# Designing a minibinder against the archaeal protein WtpC

WtpC is the ATP-binding protein of an archaeal import system for molybdate and tungstate. The site considered here is a surface of loops and helices, rich in aromatic residues and methionines, with charged groups among them. Every structure and binding outcome described below is computed, not measured.

Target sequence: MSIQKQQPETVVELSNLTKRFRDVTAVDDIDLSIRSGEFLTLLGPSGCGKTTTLRMVAGFEKPSDGVIRIDGEGVTNTAPYDRDTGMVFQQYALFPHMTVADNVAFGLEMQGRPRDEIDERTRDALEMVRLSGLGDRYPSELSGGQQQRVALARALIIEPSVLLLDEPLSNLDKKLRQEMRLEILRLHRELDVTMIYVTHNQDEALTMSDRMAVMNDGNIHQVGTPEEVYRHPADEFVADFIGNANLLGGQVTNVSADSYTVDLDNGASAQLAASTADSATVSEGRDVVLLFRPERFRIGARGETSGDNHLDGDVVEATFLGSHMEYLVDVGDEIVHVFKQTLVDGERFEQGEAVTLSFGRDAPFVIPGGST

Starting sequence of the 66-residue binder: MSEFIKKILKSLKFNLYLLGLQPEEVEDDDDDEEDFKEFIEEAKKDPLGKKVLDFVKKKIEEYEKQ

Structure prediction before any mutation:
């Protein structure tokens, strides 16, 4: 019978975690659990607390309150080097006077590992990030993408319980960013390594994550899969922050067992399935916000309708994006984004054309409203 | 201070942070040569910090010989 320590389901756990800098609460009583092998992103605008949270997990910032656990062990007051973490900074911070191989091997050298182990693990780490044969090069001889691969290898060679990435792609141009995004995902899947990834770029969060934590003003507004956050945002901030959002205000005017009606601020009326909102959100007289993603509308010539609900409008702008058209449509005091798949014989509309937008009873997601 | 030396010091700071050998953080808006000297002197107080500094110095010497 082998004796093995049972691996906890949760690799990183934050409990009531708070960080104050003088009069500013940068992180305000957050709770978060990251599971073994999970890719979790922290997403939010500048100053939302995402970087401070990552640094508290790494041990570079001491919490003002709360507890951090890694592999079930409380590490809140543990020095960074005693935490089983690897770190990739926004600035790669490679030693310019050391070779690629020397940079990657540095952590093992400081641990005093045997030379043959260091050489073998360095070779394997370089192969893992597809830098075989470049070990003798210096950082100045590398592209930004290759330098990023060196930083990844350096962090991974020590085999951490969790890899912490602080906006690692922010220094790369768009094309290289897309390439490195796929590489990080490949490494995540091949190594089954737990990752916490900080970004302000929603495309990175939506495409890379198992789950996202959307932050603002030191708070976590929502934790969920990309699809959950996109389709069922927890509040108006998340709805407006993630993707293209059409937010139409209105008031609930009728409620039935399986449907309800909303009188929209633009004067139109919408009949919606009960499934479009939590039951606590829907009661007669309640102010609500209807979230429409651009793909949930169907656009036709004025008076051409399909489905249960319609909005008349005029095209303000039409943009060809290849597989679809993007229309900006003025529906009164609101401009709505609409996507229409590009079909060979499909109808197109031009700026100034009168159109009708149609949508089904289940097209919007409905959240509690505030005044607009 | 040259950009090359700045990069060496930044990577040194990064690696000492990873090892927990950086002194208590001073205000973020103070980032001059004297801060790096103070940082290095604090790192030397720890045997691991001294090992890191000696290793980085050795690699500088190897780089200059090529």
């Amino acid at each position: 019978m082998s004796i093995q320590k049972q691996q906890p389901e949760t690799v990183v756990e934050l409990s009531n975690l708070t960080k104050r800098f003088r009069d500013v609460t940068a992180v305000d009583d957050i709770d978060l659990s990251i599971r073994s092998g999970e890719f979790l992103t922290l997403l939010g605008p500048s100053g939302c607390g995402k970087t401070t949270t990552l640094r508290m997990v790494a041990g570079f910032e001491k919490p003002s309150d709360g507890v951090i656990r890694i592999d079930g062990e409380g590490v809140t007051n543990t020095a960074p080097y005693d935490r089983d973490t690897g770190m990739v900074f926004q600035q790669y911070a490679l030693f310019p006077h050391m070779t690629v191989a020397d940079n990657v091997a540095f952590g093992l050298e400081m641990q005093g590992r045997p030379r043959d182990e260091i050489d073998e693990r360095t070779r394997d780490a370089l192969e893992m990030v597809r830098l075989s044969g470049l070990g003798d090069r210096y950082p100045s001889e590398l592209s930004g993408g290759q330098q990023q691969r060196v930083a990844l290898a350096r962090a991974l060679i020590i085999e951490p319980s969790v890899l912490l990435l602080d906006e690692p792609l922010s220094n790369l141009d768009k094309k290289l960013r897309q390439e490195m995004r796929l590489e990080i995902l490949r490494l995540h899947r091949e190594l089954d390594v737990t990752m916490i990834y900080v970004t302000h770029n929603q495309d990175e969060a939506l495409t890379m994550s198992d789950r996202m934590a959307v932050m603002n003003d030191g708070n976590i507004h929502q934790v969920g899969t990309p699809e959950e956050v996109y389709r069922h945002p927890a509040d108006e901030f998340v709805a407006d922050f993630i993707g293209n959002a059409n937010l139409l205000g209105g008031q609930v005017t009728n409620v039935s067992a399986d449907s309800y009606t909303v009188d929209l601020d633009n004067g139109a009326s919408a009949q919606l399935a009960a499934s479009t909102a939590d039951s606590a959100t829907v009661s007669e007289g309640r102010d609500v916000v209807l979230l429409f993603r651009p793909e949930r509308f169907r656009i036709g010539a004025r008076g051409e309708t399909s489905g249960d609900n319609h909005l008349d409008g005029d095209v303000v702008e039409a943009t060809f994006l290849g597989s679809h058209m993007e229309y900006l449509v003025d529906v009164g005091d609101e401009i709505v984004h609409v996507f229409k798949q590009t079909l060979v014989d499909g109808e197109r509309f031009e700026q100034g054309e009168a159109v009708t937008l149609s949508f089904g009873r289940d097209a919007p997601f409905v959240i509690p409203g505030g005044s607009t | 201070m040259s950009e090359f030396i700045k990069k060496i010091l930044k990577s040194l700071k990064f690696n000492l942070y990873l090892l927990g050998l950086q002194p208590e953080e001073v205000e973020d808006d103070d980032d001059d040569e004297e801060d790096f000297k103070e940082f290095i002197e604090e790192a030397k107080k720890d045997p691991l910090g001294k090992k890191v500094l000696d290793f980085v110095k050795k690699k500088i010497e190897e780089y200059e010989k090529q």

The binder's first helix lies across target Phe60, Phe89 and the loop running from Ala93 to His97. Its third helix meets the same loop and also reaches target Met98, Asp102, Phe106, Met110 and Tyr138. Each mutant is made from, and compared with, the best design so far, called the parent sequence. All edited residues belong to the binder.

## 1. Ser11Met

Ser11, in the first helix, rests against target Phe95. Replacing it with methionine leaves predicted affinity essentially unchanged, and the parent sequence stays as it is. The longer side chain also reaches target Ala93 and Leu94, so there appears to be room here, although filling it brings no clear benefit.

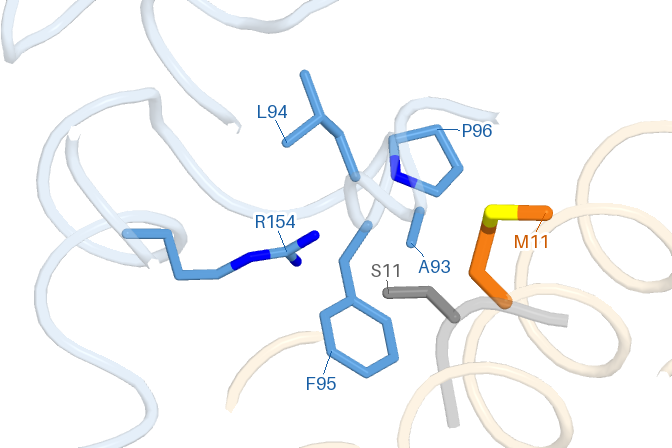
Ser11Met beside target Ala93, Leu94 and Phe95, with the old side chain in gray, the new one in orange and target residues in blue. Only one of the repeated predictions is pictured each time, with dashes for its possible hydrogen bonds; the text counts only contacts that most of the models share.

## 2. Phe14Gln + Gly20Phe

Phe14 lies against target Phe89 and Ala93, while Gly20, in the loop after the first helix, only grazes target Pro80. The pair of edits is predicted to weaken binding and is dropped. Gln14 keeps Ala93 but loses Phe89, and Phe20 meets target Tyr81 as binder Leu19 leaves it. Lost aromatic packing and a disturbed loop could each contribute.

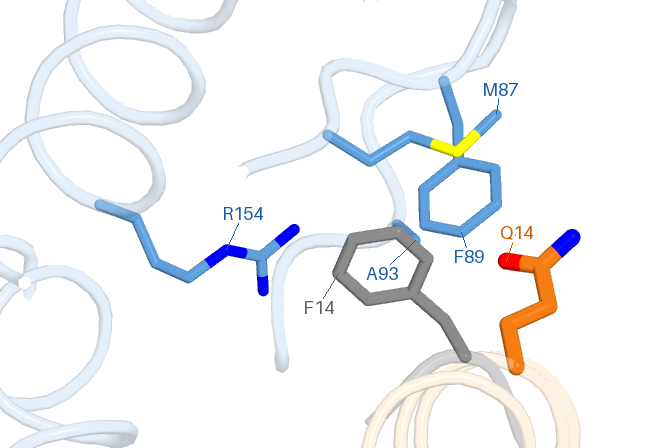
Phe14Gln with target Met87, Phe89, Ala93 and Arg154.

## 3. Leu48Lys

Leu48, in the third helix, makes only glancing contact with target Met110. With lysine in its place, predicted affinity decreases, so leucine stays. Lys48 does reach target Tyr81, but a charged group is probably a poor match for this largely nonpolar corner.

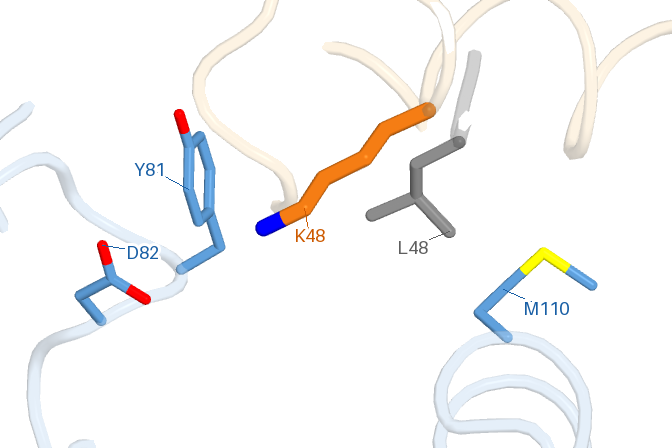
Leu48Lys with target Tyr81, Asp82 and Met110.

## 4. Asn15Gly

This edit removes a first-helix side chain that sits against target Phe95 and Phe106. Predicted affinity decreases, and the mutant is set aside. Gly15 retains only a faint contact with Phe106. It likely leaves a gap, and its flexibility may also destabilize the helix.

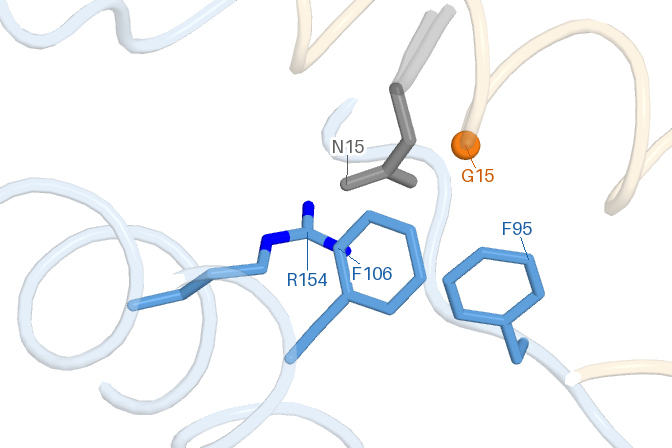
Asn15Gly with target Phe95, Phe106 and Arg154.

## 5. Phe55Tyr

Phe55, in the third helix, nestles among target Met98, Phe106, Glu109 and Met110. Adding a hydroxyl to its ring is predicted to strengthen binding, and this mutant becomes the parent sequence. Tyr55 touches the same residues, so the contacts do not explain the gain. A ring with a polar tip may better suit a patch that includes a glutamate.

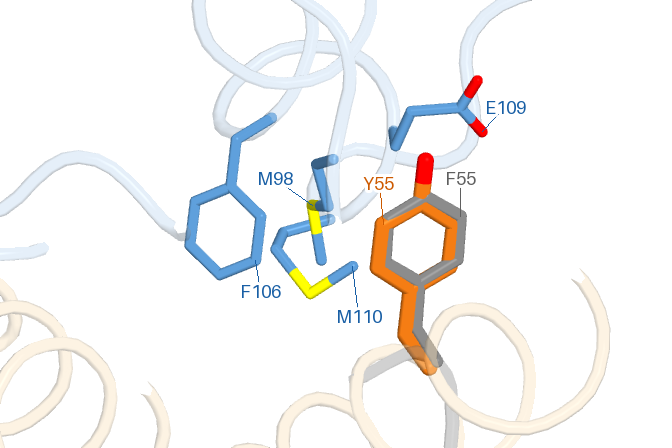
Phe55Tyr with target Met98, Phe106, Glu109 and Met110.

## 6. Ile8Phe

Ile8 presses on target Pro96 and His97 from the first helix. When it becomes phenylalanine, predicted affinity decreases, and isoleucine is retained. The ring adds contact with target Phe95, but the backbone hydrogen bond between binder Val56 and target His97 disappears. The extra bulk plausibly disturbs the way the two helices hold this loop.

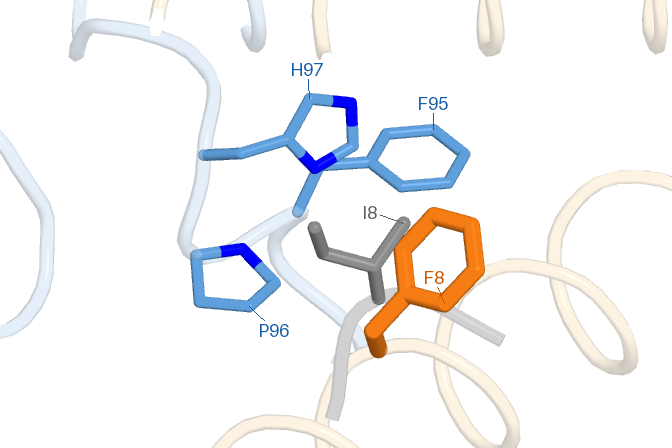
Ile8Phe with target Phe95, Pro96 and His97.

## 7. Gly20Tyr

Gly20, the loop residue that skims target Pro80, is now edited alone. Tyrosine is predicted to weaken binding and is not kept. Its ring meets target Tyr81, and binder Pro23 gains contacts with target Gly59 and Phe60. These additions do not account for the decline; the loop may favor a backbone shape that glycine adopts more easily.

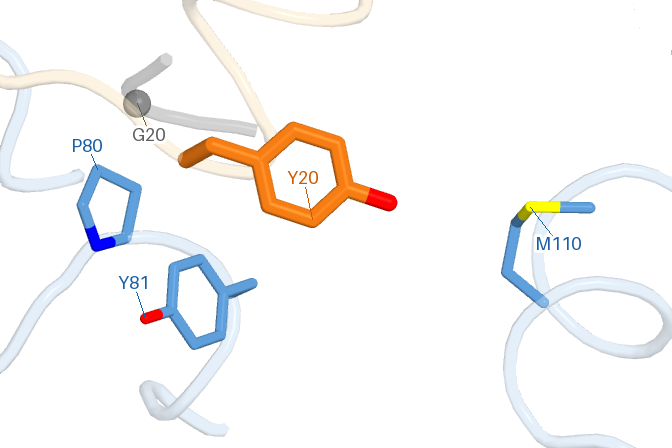
Gly20Tyr with target Pro80, Tyr81 and Met110.

## 8. Leu18Glu

In the parent sequence, Leu18 lies near the end of the first helix, against target Phe60 and Phe89. Predicted affinity increases with glutamate, and the edit is carried forward alongside Phe55Tyr. Glu18 gives up Phe60, keeps Phe89 and forms a salt bridge with target Arg154, which also gains a hydrogen bond to binder Asn15. Pairing the arginine's positive charge seems to be worth more than the lost hydrophobic contact.

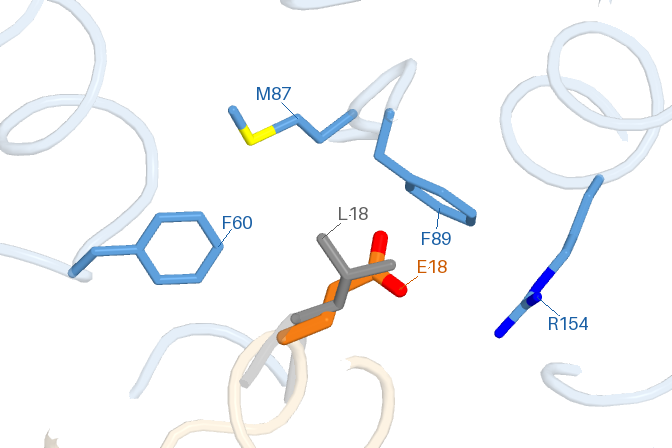
Leu18Glu with target Phe60, Met87, Phe89 and Arg154.

## 9. Ile5Glu

Ile5, early in the first helix, has no persistent contact with the target. Changing it to glutamate is predicted to weaken binding, so the parent sequence stands. Glu5 also stays clear of the target, yet binder Asn15 and Glu18 both lose their bonds to target Arg154. The effect is presumably indirect, perhaps through the binder's own packing and the placement of this helix.

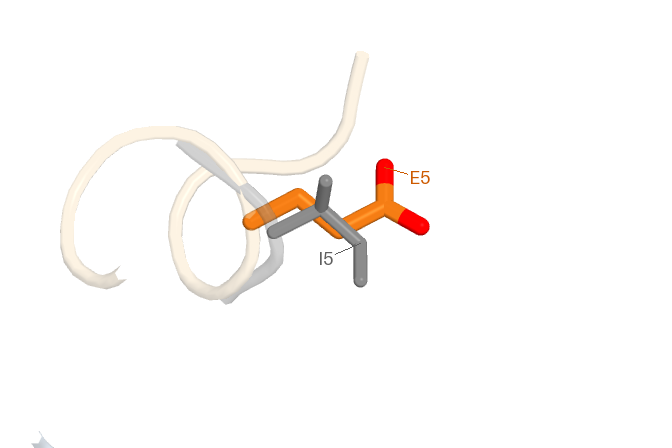
Ile5Glu, with no target residue near enough to be drawn.

## 10. Ile8Phe + Lys51Asn

Ile8 contacts target Pro96 and His97, while Lys51, in the third helix, lies along target Met110 and hydrogen bonds to its backbone. Predicted affinity decreases sharply, and neither edit is kept. The shorter Asn51 scarcely reaches Met110, and the bond from binder Val56 to His97 is again lost. The decline exceeds that of Ile8Phe alone, suggesting an added cost at position 51, although the parent sequence has changed in between.

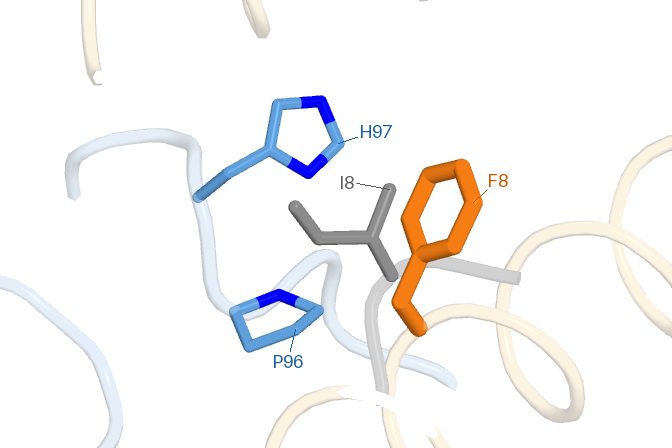
Ile8Phe with target Pro96 and His97.

## 11. Ile60Ser

Ile60, in the third helix, leans on target His97. The edit to serine is predicted to weaken binding and is discarded. Ser60 exchanges that packing for a hydrogen bond to the histidine. Such a bond must compete with water and probably cannot repay the loss of nonpolar surface.

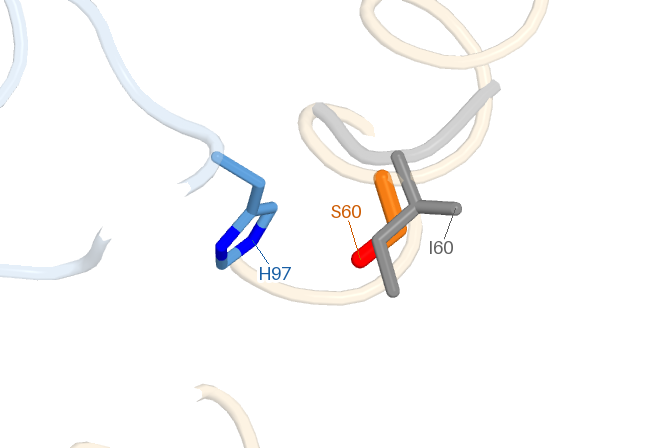
Ile60Ser with target His97.

## 12. Gln66Phe

The binder's C-terminal Gln66 both touches and hydrogen bonds to target Tyr138. With phenylalanine there, predicted affinity decreases, so glutamine remains. Phe66 finds no lasting contact with the target. Its side chain cannot hydrogen bond as the amide can, which may leave the chain end untethered.

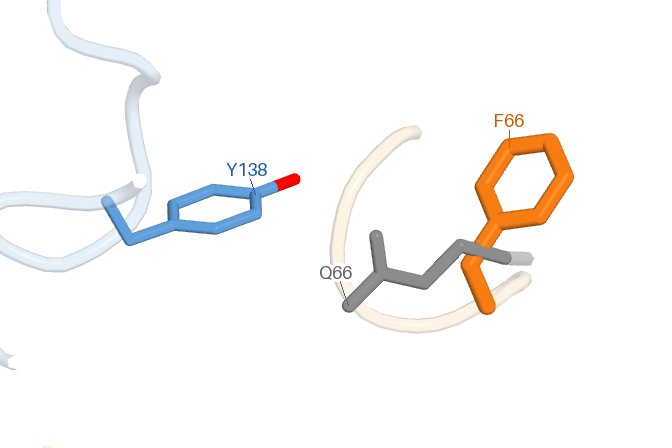
Gln66Phe with target Tyr138.

## 13. Gln22Tyr + Phe39Met

Gln22 sits in the loop after the first helix and Phe39 in the second helix, and neither consistently touches the target. Together the edits are predicted to strengthen binding, and both enter the parent sequence. The new side chains also stay off the target, but binder Lys10 now rests on target Tyr92, and binder Asp28 hydrogen bonds to it. A subtle adjustment of the fold may be responsible, though the two edits cannot be judged separately.

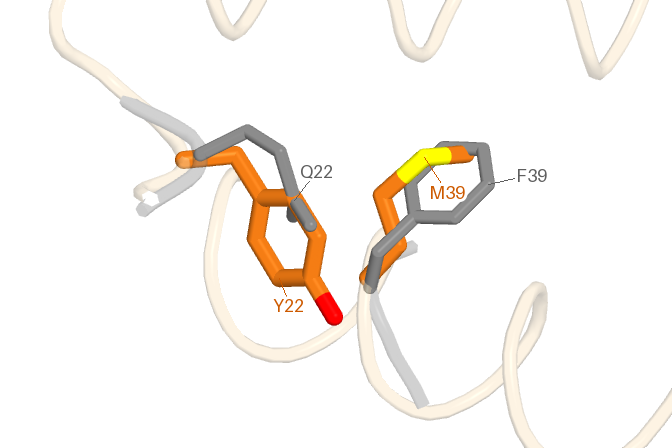
Gln22Tyr + Phe39Met, with no target residue near enough to be drawn.

## 14. Asn15Asp + Leu48Val

Asn15 now hydrogen bonds to target Arg154 and the backbone of target Ala93, besides touching Phe95 and Phe106. Binder Leu48 contacts target Tyr81. This mutant is predicted to weaken binding greatly and is rejected. Val48 keeps Tyr81, while Asp15 loses Ala93 and Phe106 and takes over the Arg154 salt bridge from binder Glu18. Aspartate lacks the amide's hydrogen bond donor, and neighboring carboxylates may compete for the arginine, but valine could share the blame.

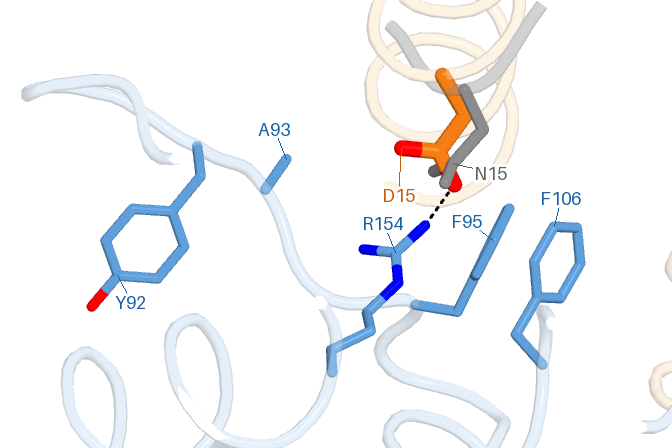
Asn15Asp with target Ala93, Phe95, Phe106 and Arg154.

## 15. Ile8Asn + Gly20Leu

These edits replace Ile8, seated on target Pro96 and His97, and Gly20, at the fringe of target Pro80. Predicted affinity decreases steeply, and the parent sequence is retained. The mutant cannot be placed reliably on the target, so its contacts are unknown. Losing a hydrophobic anchor and restricting the loop are both plausible causes.

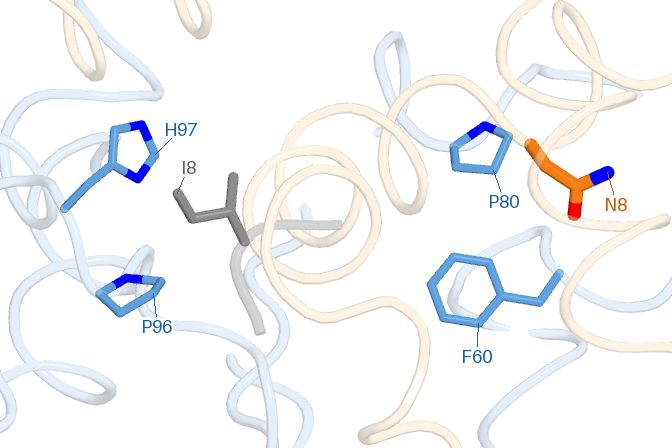
Ile8Asn, with the mutant overlaid on the pose of the parent sequence, and target Phe60, Pro80, Pro96 and His97.

## 16. Lys10Ile + Ser11Ile

Lys10 lies against target Tyr92. Ser11 touches target Phe95 and, in this parent sequence, hydrogen bonds to the backbone of target Tyr92 and Leu94. With isoleucine at both positions, predicted affinity decreases, and the edits are dropped. Ile10 leaves the target, and Ile11 contacts Ala93, Leu94 and Phe95 without the hydrogen bonds. Binder Phe14 and Val26 also lose Tyr92, and Asn15 loses its bond to Ala93. Methionine may have been tolerated earlier because Ser11 had not yet formed its bonds, but position 10 could equally matter.

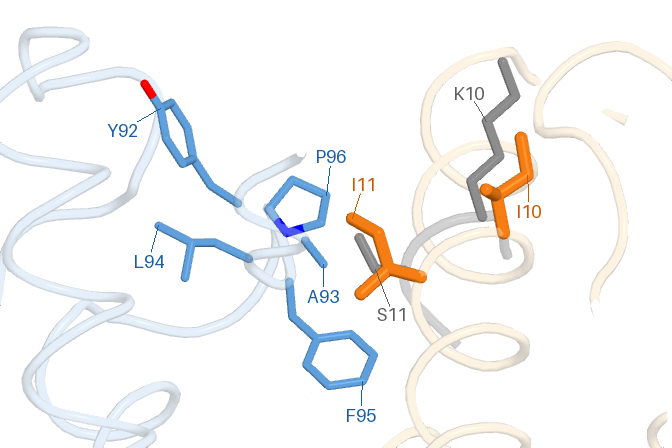
Lys10Ile + Ser11Ile with target Tyr92, Ala93, Leu94 and Phe95.

## 17. Asn15Gly

The glycine edit recurs, now with Asn15 bonded to target Ala93 and Arg154 as well as lying against Phe95 and Phe106. It is again predicted to weaken binding and is not adopted. Gly15 only brushes Phe106 and Arg154, and binder Lys10, Ser11 and Asp28 lose interactions with target Tyr92. Although binder Ser11 and Tyr17 find new contacts, asparagine appears to help align the helix with the target loop.

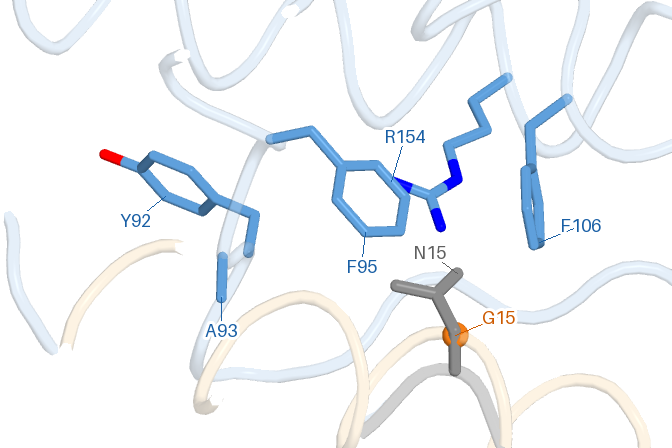
Asn15Gly with target Tyr92, Ala93, Phe95, Phe106 and Arg154.

## What the predictions favor at this site

The best design carries Leu18Glu + Gln22Tyr + Phe39Met + Phe55Tyr. Its predicted affinity is far above that of the starting design, and its interface is modelled with confidence.

Final sequence: MSEFIKKILKSLKFNLYELGLYPEEVEDDDDDEEDFKEMIEEAKKDPLGKKVLDYVKKKIEEYEKQ

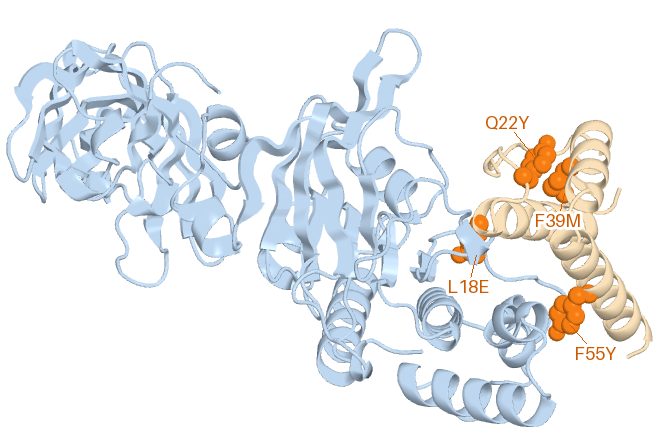
The whole final complex, with the target in pale blue, the binder in pale orange and the side chains that differ from the start as orange spheres.

The predictions favor a binder that holds the target loop from Tyr92 to Met98 with two helices. Nonpolar or aromatic side chains at binder positions 4, 8, 56, 60 and 63 cover target Phe95, Pro96 and His97, with isoleucine preferred to the alternatives tried at 8 and 60. Binder Phe14 covers target Phe89, and tyrosine at 55 suits the patch around target Phe106 and Met110, supported by binder Lys51 and Val52.

Polar groups are favored where they have specific partners. Binder Glu18 and a neutral Asn15 engage target Arg154, Ser11 bonds to the target loop's backbone, and Gln66 holds target Tyr138. Binder Glu25 and Lys59 form salt bridges with target Arg55 and Asp102, respectively, though no mutant tests them. Positions away from the interface also count, as the pairing of Tyr22 and Met39 shows.

The predictions disfavor glycine at 15, bulky residues at 20, phenylalanine at 8 or 66, serine at 60, glutamate at 5 and lysine at 48. Extra contacts alone are a poor guide: the favored edits preserve the grip on the central target loop and the polar bonds around it.